# Shaping a minibinder for a coffee germin-like protein

The target is a germin-like protein from Coffea arabica, and the sequence used here may represent a single domain of it.

Target sequence: MNLNDYPCKNPSDATSDDFCYKGFMNDNKVFNIYGLSISQATANNFPGLNSLGISMIQAELLKGGVVRPHTHPRASELVVCTKGRILVGFVTTDSVFLYKILKPKMVFVIPQAMLHMVINVGKGNALLYAKLQQSKSRSLFNSTPSVPDAA

The binding site is a largely hydrophobic patch of strands, bordered by loops that carry charged side chains. A 79-residue minibinder covers it with its second and third helices and the loop between them.

Starting design: MAKKLKKKLLKEMKKSIKKRSKSATKEYTKRAYRLYKLFKKIIEDFEDPIILLAIARVFFEMLDELFEEDRRRRRRRRR

Here is the predicted structure of the unmutated complex.
């Protein structure tokens, strides 16, 4: 609301709401043909993330739902399972497939640029959150976070 | 028991590798069979047809990515 293209405020103008994201409380989820509903907290809709080089994903998977194999060329990822059972894995640069089945509270790391996937292998819906962190050269002011869209 | 479905899916996975290996490098064919061995073990842990089909779908998509990388590397070497 000032001279900048994003909610960059003077410190005296900042509020607690700038740093709190409520968008994951959405009760009207839409699932695609892969049984996936995905919601993203990025600088575009979460002002507190601006220039920090991080983003967050909430994904819900119907039974047998998948996040199709994909990469984040400029980001690494932490995945936490909060509900159900999910198979999460990635392929190393040596073409080795590494995976775990995550139950609630288990965390799995996906190194930058690794081809990875998720499968809901549980009996009902699964819920996970992921933090993506963009690789940094020397600054926290990365204006273009790489947040891939799983279709 | 989903015994018949597992057998069919494993057969289709091997068939796909065999077909695609005709135009692939030896290295990437070996990587594809390694992936198959792991997914075979994963499939054996489940009985639900919905879950088995999801696992197989992911396998075939990963196989596509593997052989596409093989093609890209070969094109780069020929330049």
């Amino acid at each position: 609301m000032n001279l900048n293209d994003y909610p960059c405020k003077n410190p005296s103008d900042a509020t607690s709401d700038d740093f709190c994201y409520k968008g994951f409380m959405n009760d009207n989820k839409v699932f695609n043909i892969y049984g996936l509903s995905i919601s993203q907290a990025t600088a575009n809709n979460f002002p507190g993330l601006n220039s920090l080089g991080i983003s967050m994903i909430q994904a819900e998977l119907l039974k047998g739902g998948v996040v199709r194999p994909h990469t984040h060329p400029r980001a690494s990822e932490l995945v936490v399972c909060t509900k159900g059972r999910i198979l999460v894995g990635f392929v190393t640069t040596d073409s080795v497939f590494l995976y775990k089945i995550l139950k609630p509270k288990m965390v799995f790391v996906i190194p930058q640029a690794m081809l990875h996937m998720v499968i809901n292998v549980g009996k009902g819906n699964a819920l996970l959150y992921a933090k993506l962190q963009q690789s940094k050269s020397r600054s926290l002011f990365n204006s273009t976070p790489s947040v891939p869209d799983a279709a | 028991m989903a015994k018949k479905l597992k057998k069919k899916l494993l057969k289709e996975m091997k068939k796909s590798i065999k077909k695609r290996s005709k135009s692939a490098t030896k290295e990437y064919t070996k990587r594809a069979y390694r992936l198959y061995k792991l997914f075979k073990k994963i499939i054996e842990d489940f009985e639900d047809p919905i879950i088995l089909l999801a696992i197989a779908r992911v396998f075939f998509e990963m196989l596509d990515e593997l052989f596409e990388e093989d093609r890209r590397r070969r094109r780069r070497r020929r330049r």

At the start, binder helix 2 lies over target S95, F97 and Y99. The connecting loop reaches target K63 and V121, while helix 3 crosses target G64, V66, R68, P69, L115, M117 and I119.

All structures and binding changes described here are a computer model's predictions, with no measurements behind them. Each candidate is built from, and compared with, the best design so far, called the baseline. Mutations always belong to the binder.

## 1. Positions 31, 54 and 58

Problem: What follows from R to S at position 31, A to N at position 54 and V to R at position 58?

Solution: The trio is predicted to impair binding severely. In the baseline, R31 hydrogen-bonds to target S95, A54 sits against target G64, and V58 nestles among target V66, M117 and I119. The model cannot place the candidate reliably. A long, charged arginine probably suits that hydrophobic patch poorly, though any of the mutations could contribute.

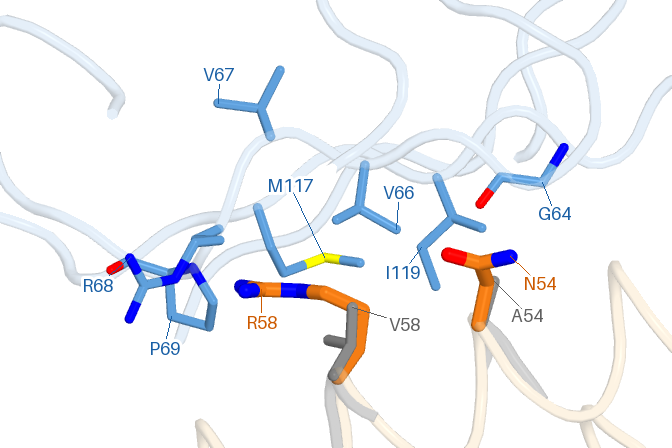
V to R at position 58 and A to N at position 54, overlaid on the baseline pose near target G64, V66, M117 and I119, with old side chains gray, new ones orange and target residues blue. The close-ups each come from a single predicted structure, whose polar contacts are dashed; the text follows the consensus of the predictions, so the two can differ.

## 2. Positions 31, 34 and 65

Problem: How does the binder fare with R to E at position 31, R to Y at position 34 and E to D at position 65?

Solution: By the model, it is far less likely to bind. E31 keeps the hydrogen bond to target S95, and D65 still meets target L115. Binder position 34 goes from grazing target D94 and S95 to resting against V96. These contacts do not explain the loss, but removing positive charge near the target's acidic D94 might.

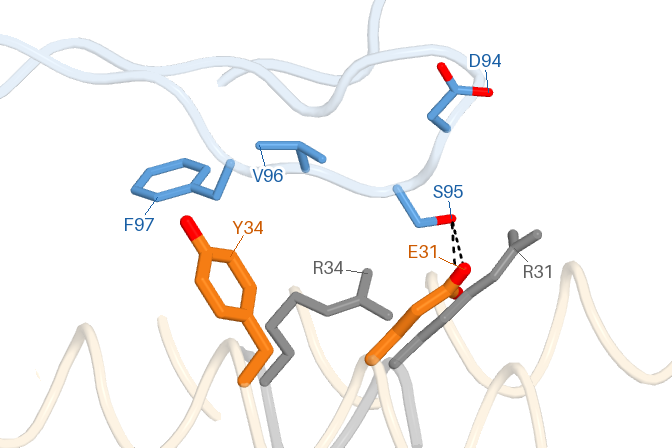
R to E at position 31 and R to Y at position 34, beside target D94, S95 and V96.

## 3. Position 58

Problem: What does V to M at position 58, in helix 3, do?

Solution: It is predicted to impair binding. Methionine retains valine's contacts with target V66, M117 and I119 and also reaches P69. Both residues are hydrophobic, so the longer, more flexible chain may simply fit this space less well.

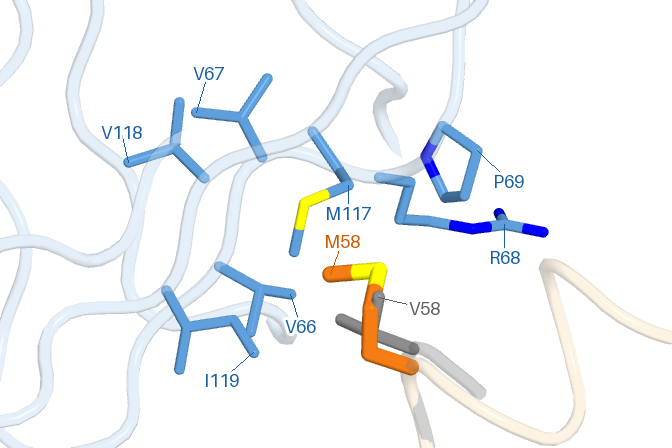
V to M at position 58, among target V66, P69, M117 and I119.

## 4. Position 54

Problem: How does helix 3 respond to A to F at position 54?

Solution: Binding becomes much less likely, by the model. Alanine lies against target G64, whereas the phenylalanine candidate has no dependable docking position. Glycine lacks a side chain and lets a helix approach closely, so an aromatic ring plausibly forces the partners apart.

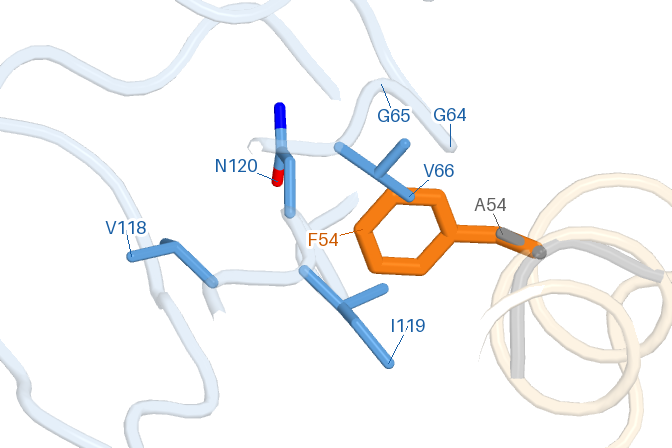
A to F at position 54, overlaid on the baseline pose near target G64, V66 and I119.

## 5. Position 49

Problem: Does P to L at position 49, at the start of helix 3, make a difference?

Solution: Yes, the mutation is predicted to impair binding. Neither residue touches the target consistently, so contacts offer no explanation. Proline often suits the first turn of a helix and may help set the shape of the preceding loop.

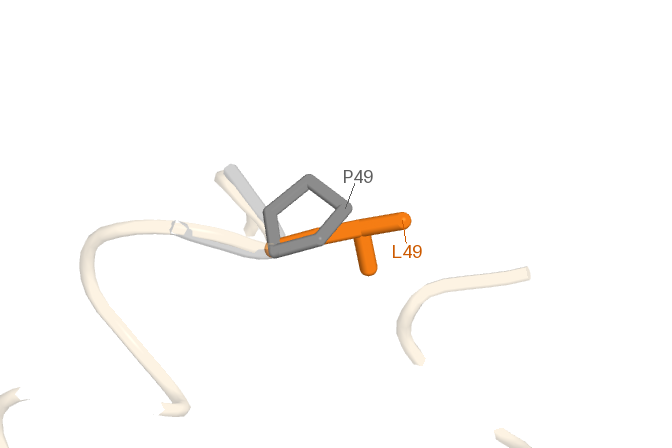
P to L at position 49, with no target residue close enough to draw.

## 6. Position 39

Problem: What comes of F to Y at position 39, in helix 2?

Solution: The model makes this candidate less likely to bind. Either ring leans on target F97, but tyrosine adds a hydroxyl that gains no hydrogen bond to the target. An unpaired polar group in hydrophobic surroundings could account for the cost.

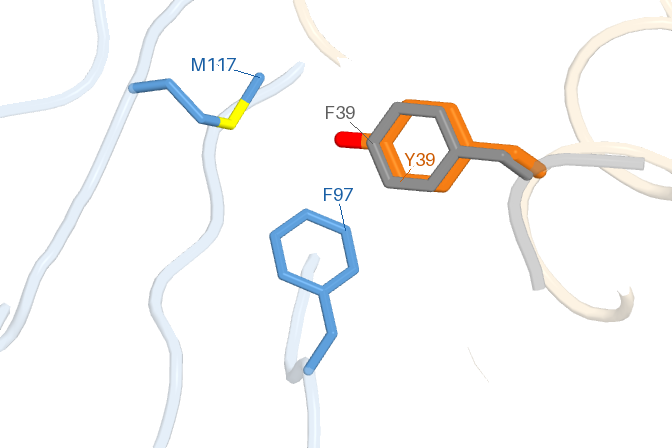
F to Y at position 39, beside target F97 and M117.

## 7. Position 31

Problem: What does R to E at position 31 do alone?

Solution: It is predicted to impair binding sharply. Glutamate still touches target S95 but loses arginine's hydrogen bond to it. Candidate 2 keeps that bond and also fares badly, so the likelier shared cause is the switch from positive to negative charge near target D94.

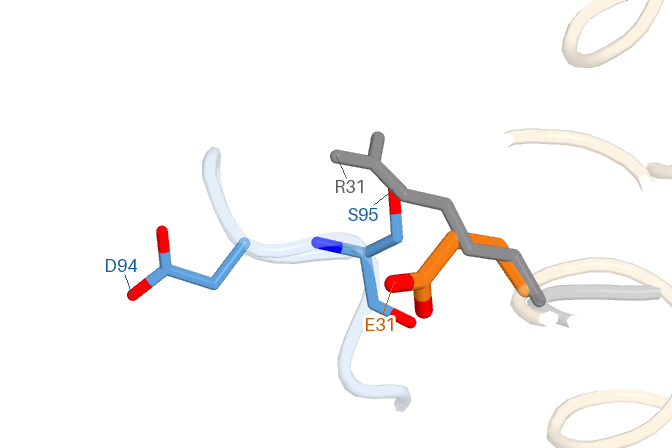
R to E at position 31, next to target D94 and S95.

## 8. Positions 46, 48 and 61

Problem: What happens with F to K at position 46 and D to E at position 48, both in the loop, plus E to L at position 61?

Solution: This candidate is far less likely to bind, by the model. In the baseline, F46 covers target V121, D48 forms a salt bridge with target K63, and E61 forms one with target R68. No trustworthy complex emerges after the mutations. Losing the aromatic cover over V121 may matter, but the effects cannot be separated.

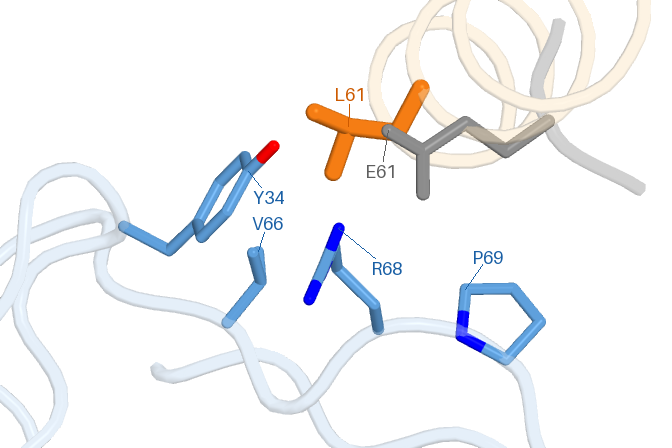
E to L at position 61, with target Y34, V66, R68 and P69.

## 9. Positions 55, 58 and 61

Problem: How do I to F at position 55, V to I at position 58 and E to V at position 61 work together?

Solution: They are predicted to impair binding greatly. F55 keeps target I119 and adds L87 and F97, I58 trades target V66 for P69, and V61 touches target R68 without a salt bridge. The binder shifts, separating R31 from target S95 and moving L38 from target F97 to V91. Extra bulk on helix 3 may be levering helix 2 out of place.

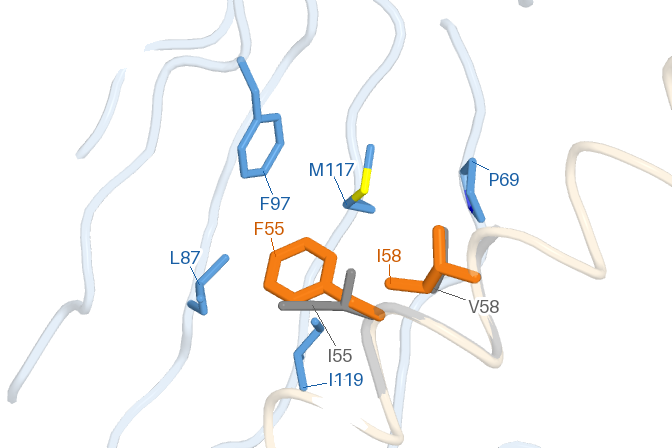
V to I at position 58 and I to F at position 55, with the old binder overlaid on the new pose near target P69, L87, F97 and I119.

## 10. Position 58

Problem: What about a smaller side chain, V to A at position 58?

Solution: The model finds binding much less likely. Alanine holds on to target I119 but loses V66 and M117. Gains elsewhere, including a hydrogen bond from R31 to the backbone of target T93, do not compensate. Taken with candidate 3, this suggests a space that fits something close to valine's size.

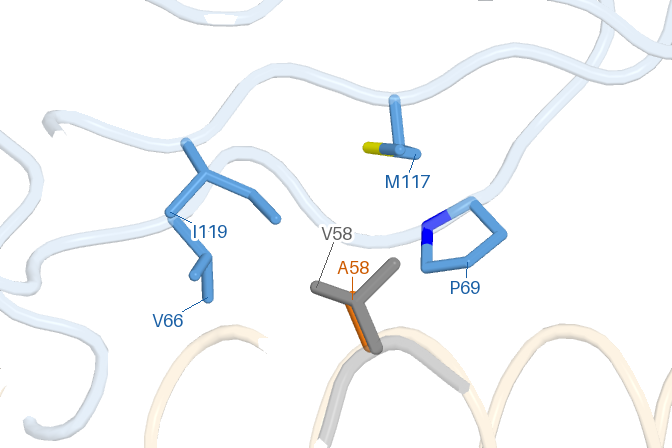
V to A at position 58, facing target V66, M117 and I119.

## 11. Position 53

Problem: What is the effect of L to R at position 53, in helix 3?

Solution: The mutation is predicted to improve binding greatly, and this candidate becomes the baseline. Neither side chain has a lasting contact with the target, so the gain has no direct explanation there. Arginine may suit an exposed helix face better than leucine, or favorably alter the binder's overall charge.

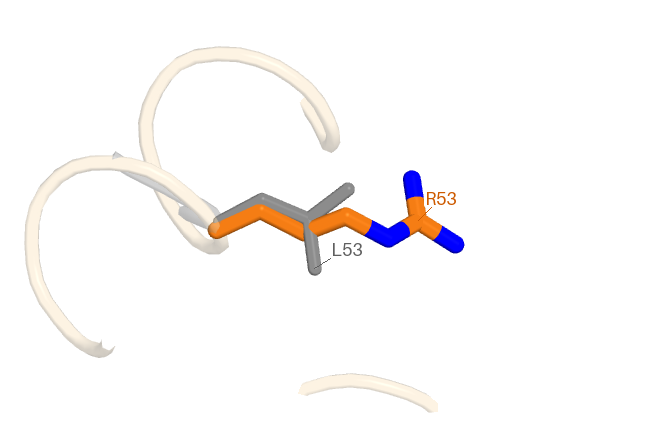
L to R at position 53, with no target residue near enough to show.

## 12. Positions 38, 46 and 62

Problem: With R53 in place, what follows from L to I at position 38, F to Y at position 46 and M to K at position 62?

Solution: The combination is predicted to impair binding severely. In the baseline, L38 meets target F97, F46 meets target V121, and M62 spans target P69 and F97. The candidate's placement is too uncertain to assign new contacts. Lysine's charge among nonpolar neighbors is one plausible cause, though it is not tested alone.

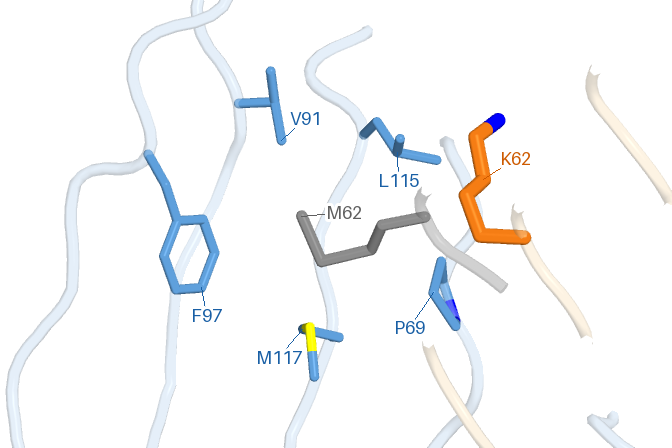
M to K at position 62, near target P69, V91, F97 and L115.

## 13. Positions 38, 57 and 62

Problem: Where do L to Q at position 38, R to L at position 57 and M to I at position 62 lead?

Solution: By the model, the candidate is more likely to bind, and all three mutations join R53 in the baseline. Q38 preserves the contact with target F97 and adds a hydrogen bond to its backbone. L57 settles against target Y34, which arginine only brushes. I62 keeps target P69 and exchanges F97 for V91 and L115.

Elsewhere, R31 gains a hydrogen bond to the backbone of target T93 and a contact with D94, L35 reaches target S95, and V58 loses target V66. An amide suits an available strand backbone, and branched hydrocarbons suit nonpolar neighbors, but no single mutation can take the credit.

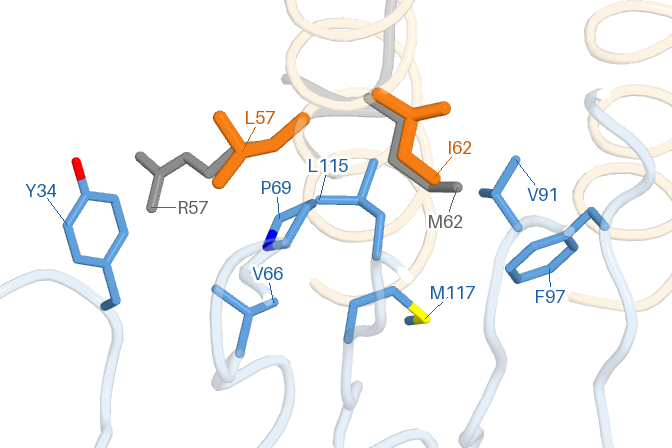
M to I at position 62 and R to L at position 57, with target Y34, P69, V91 and L115.

## 14. Position 65

Problem: What does E to Y at position 65, further along helix 3, bring?

Solution: Predicted binding is about the same, so the baseline keeps glutamate. Tyrosine maintains the contact with target L115, reaches target P69 and hydrogen-bonds to its backbone. These additions may be too exposed to water to yield a net benefit.

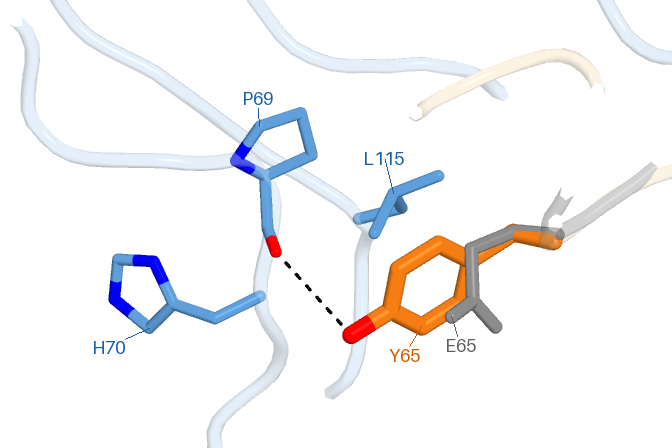
E to Y at position 65, beside target P69, H70 and L115.

## 15. Position 50

Problem: How does I to Q at position 50, early in helix 3, play out?

Solution: The model rates binding about equally likely, and isoleucine stays. Both residues touch target K63. Glutamine also hydrogen-bonds to that residue's backbone and meets target G64, while binder A54 loses its own contact with G64. The gains and loss may cancel.

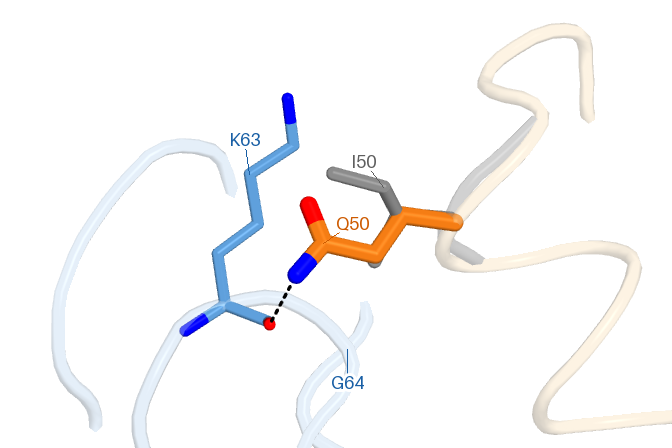
I to Q at position 50, next to target K63 and G64.

## 16. Positions 30, 61 and 65

Problem: What results from K to R at position 30, E to D at position 61 and E to A at position 65?

Solution: Predicted binding hardly changes, and none is carried forward. Position 30 makes no persistent target contact either way. The shorter D61 retains the salt bridge to target R68 and the contact with P69, while A65 only skims target L115. Much of the interface chemistry is thus preserved.

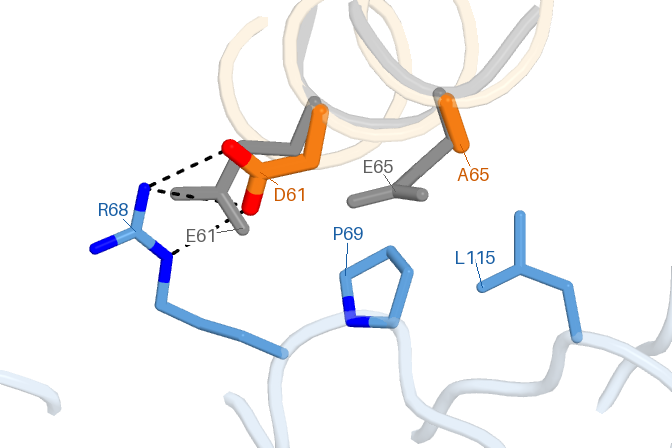
E to D at position 61 and E to A at position 65, with target R68, P69 and L115.

## 17. Position 65

Problem: What does E to A at position 65 do by itself?

Solution: It leaves modelled binding essentially unchanged, and the baseline stands. Alanine gives up most of glutamate's contact with target L115. Since a large ring and a methyl group fare alike here, this side chain appears to contribute little.

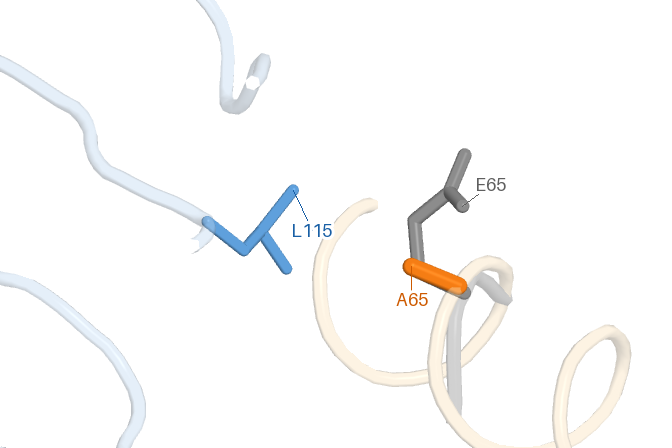
E to A at position 65, near target L115.

## 18. Position 61

Problem: How does the binder fare with E to I at position 61?

Solution: It is about as likely to bind as the baseline, by the model, so glutamate remains. Isoleucine still lies against target R68 and P69 but cannot form the salt bridge. Either that charge pair is worth little, or nonpolar contact makes up for it.

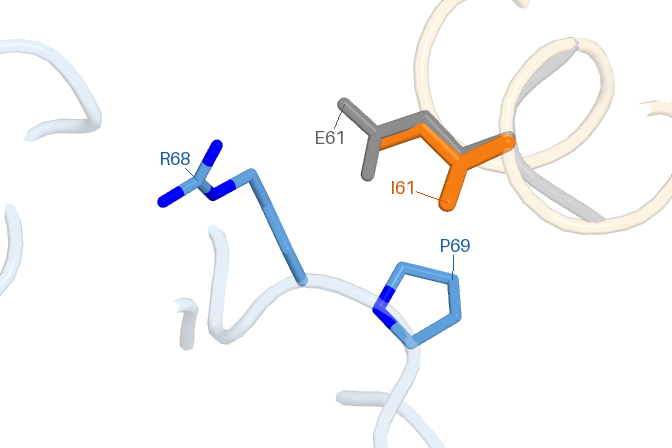
E to I at position 61, against target R68 and P69.

## What this target wants from a binder

The best design is candidate 13, which the model makes far more likely to bind than the starting design. It carries L to Q at position 38, L to R at position 53, R to L at position 57 and M to I at position 62.

Final design: MAKKLKKKLLKEMKKSIKKRSKSATKEYTKRAYRLYKQFKKIIEDFEDPIILRAIALVFFEILDELFEEDRRRRRRRRR

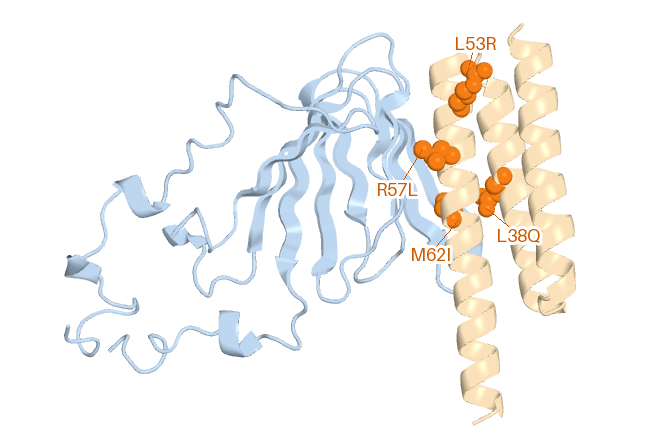
The whole final complex, with the target pale blue, the binder pale orange and side chains that differ from the start as orange spheres.

The predictions favor a closely fitted hydrophobic center. Binder L35, F39 and I42 surround target F97, binder F46 and I51 cover target V121, and binder I55 and V58 rest on target I119. Size and polarity both seem to matter: valine does better than alanine or methionine at position 58, alanine better than phenylalanine at 54, and phenylalanine better than tyrosine at 39.

Around that center, the model favors a positive arginine at position 31, facing target T93, D94 and S95. It also favors, as a group, Q38 bonding to the target backbone and hydrophobic L57 and I62. Away from direct contact, it prefers proline to leucine at position 49 and strongly prefers arginine to leucine at 53. Positions 50, 61 and 65 are more permissive, and new hydrogen bonds at 50 and 65 bring no clear predicted gain.

The predictions argue most clearly against a negative charge at position 31, a bulky ring at 54 and a change of size at 58. More tentatively, because those mutations come only in combinations, they discourage charged side chains at hydrophobic positions 46, 58 and 62.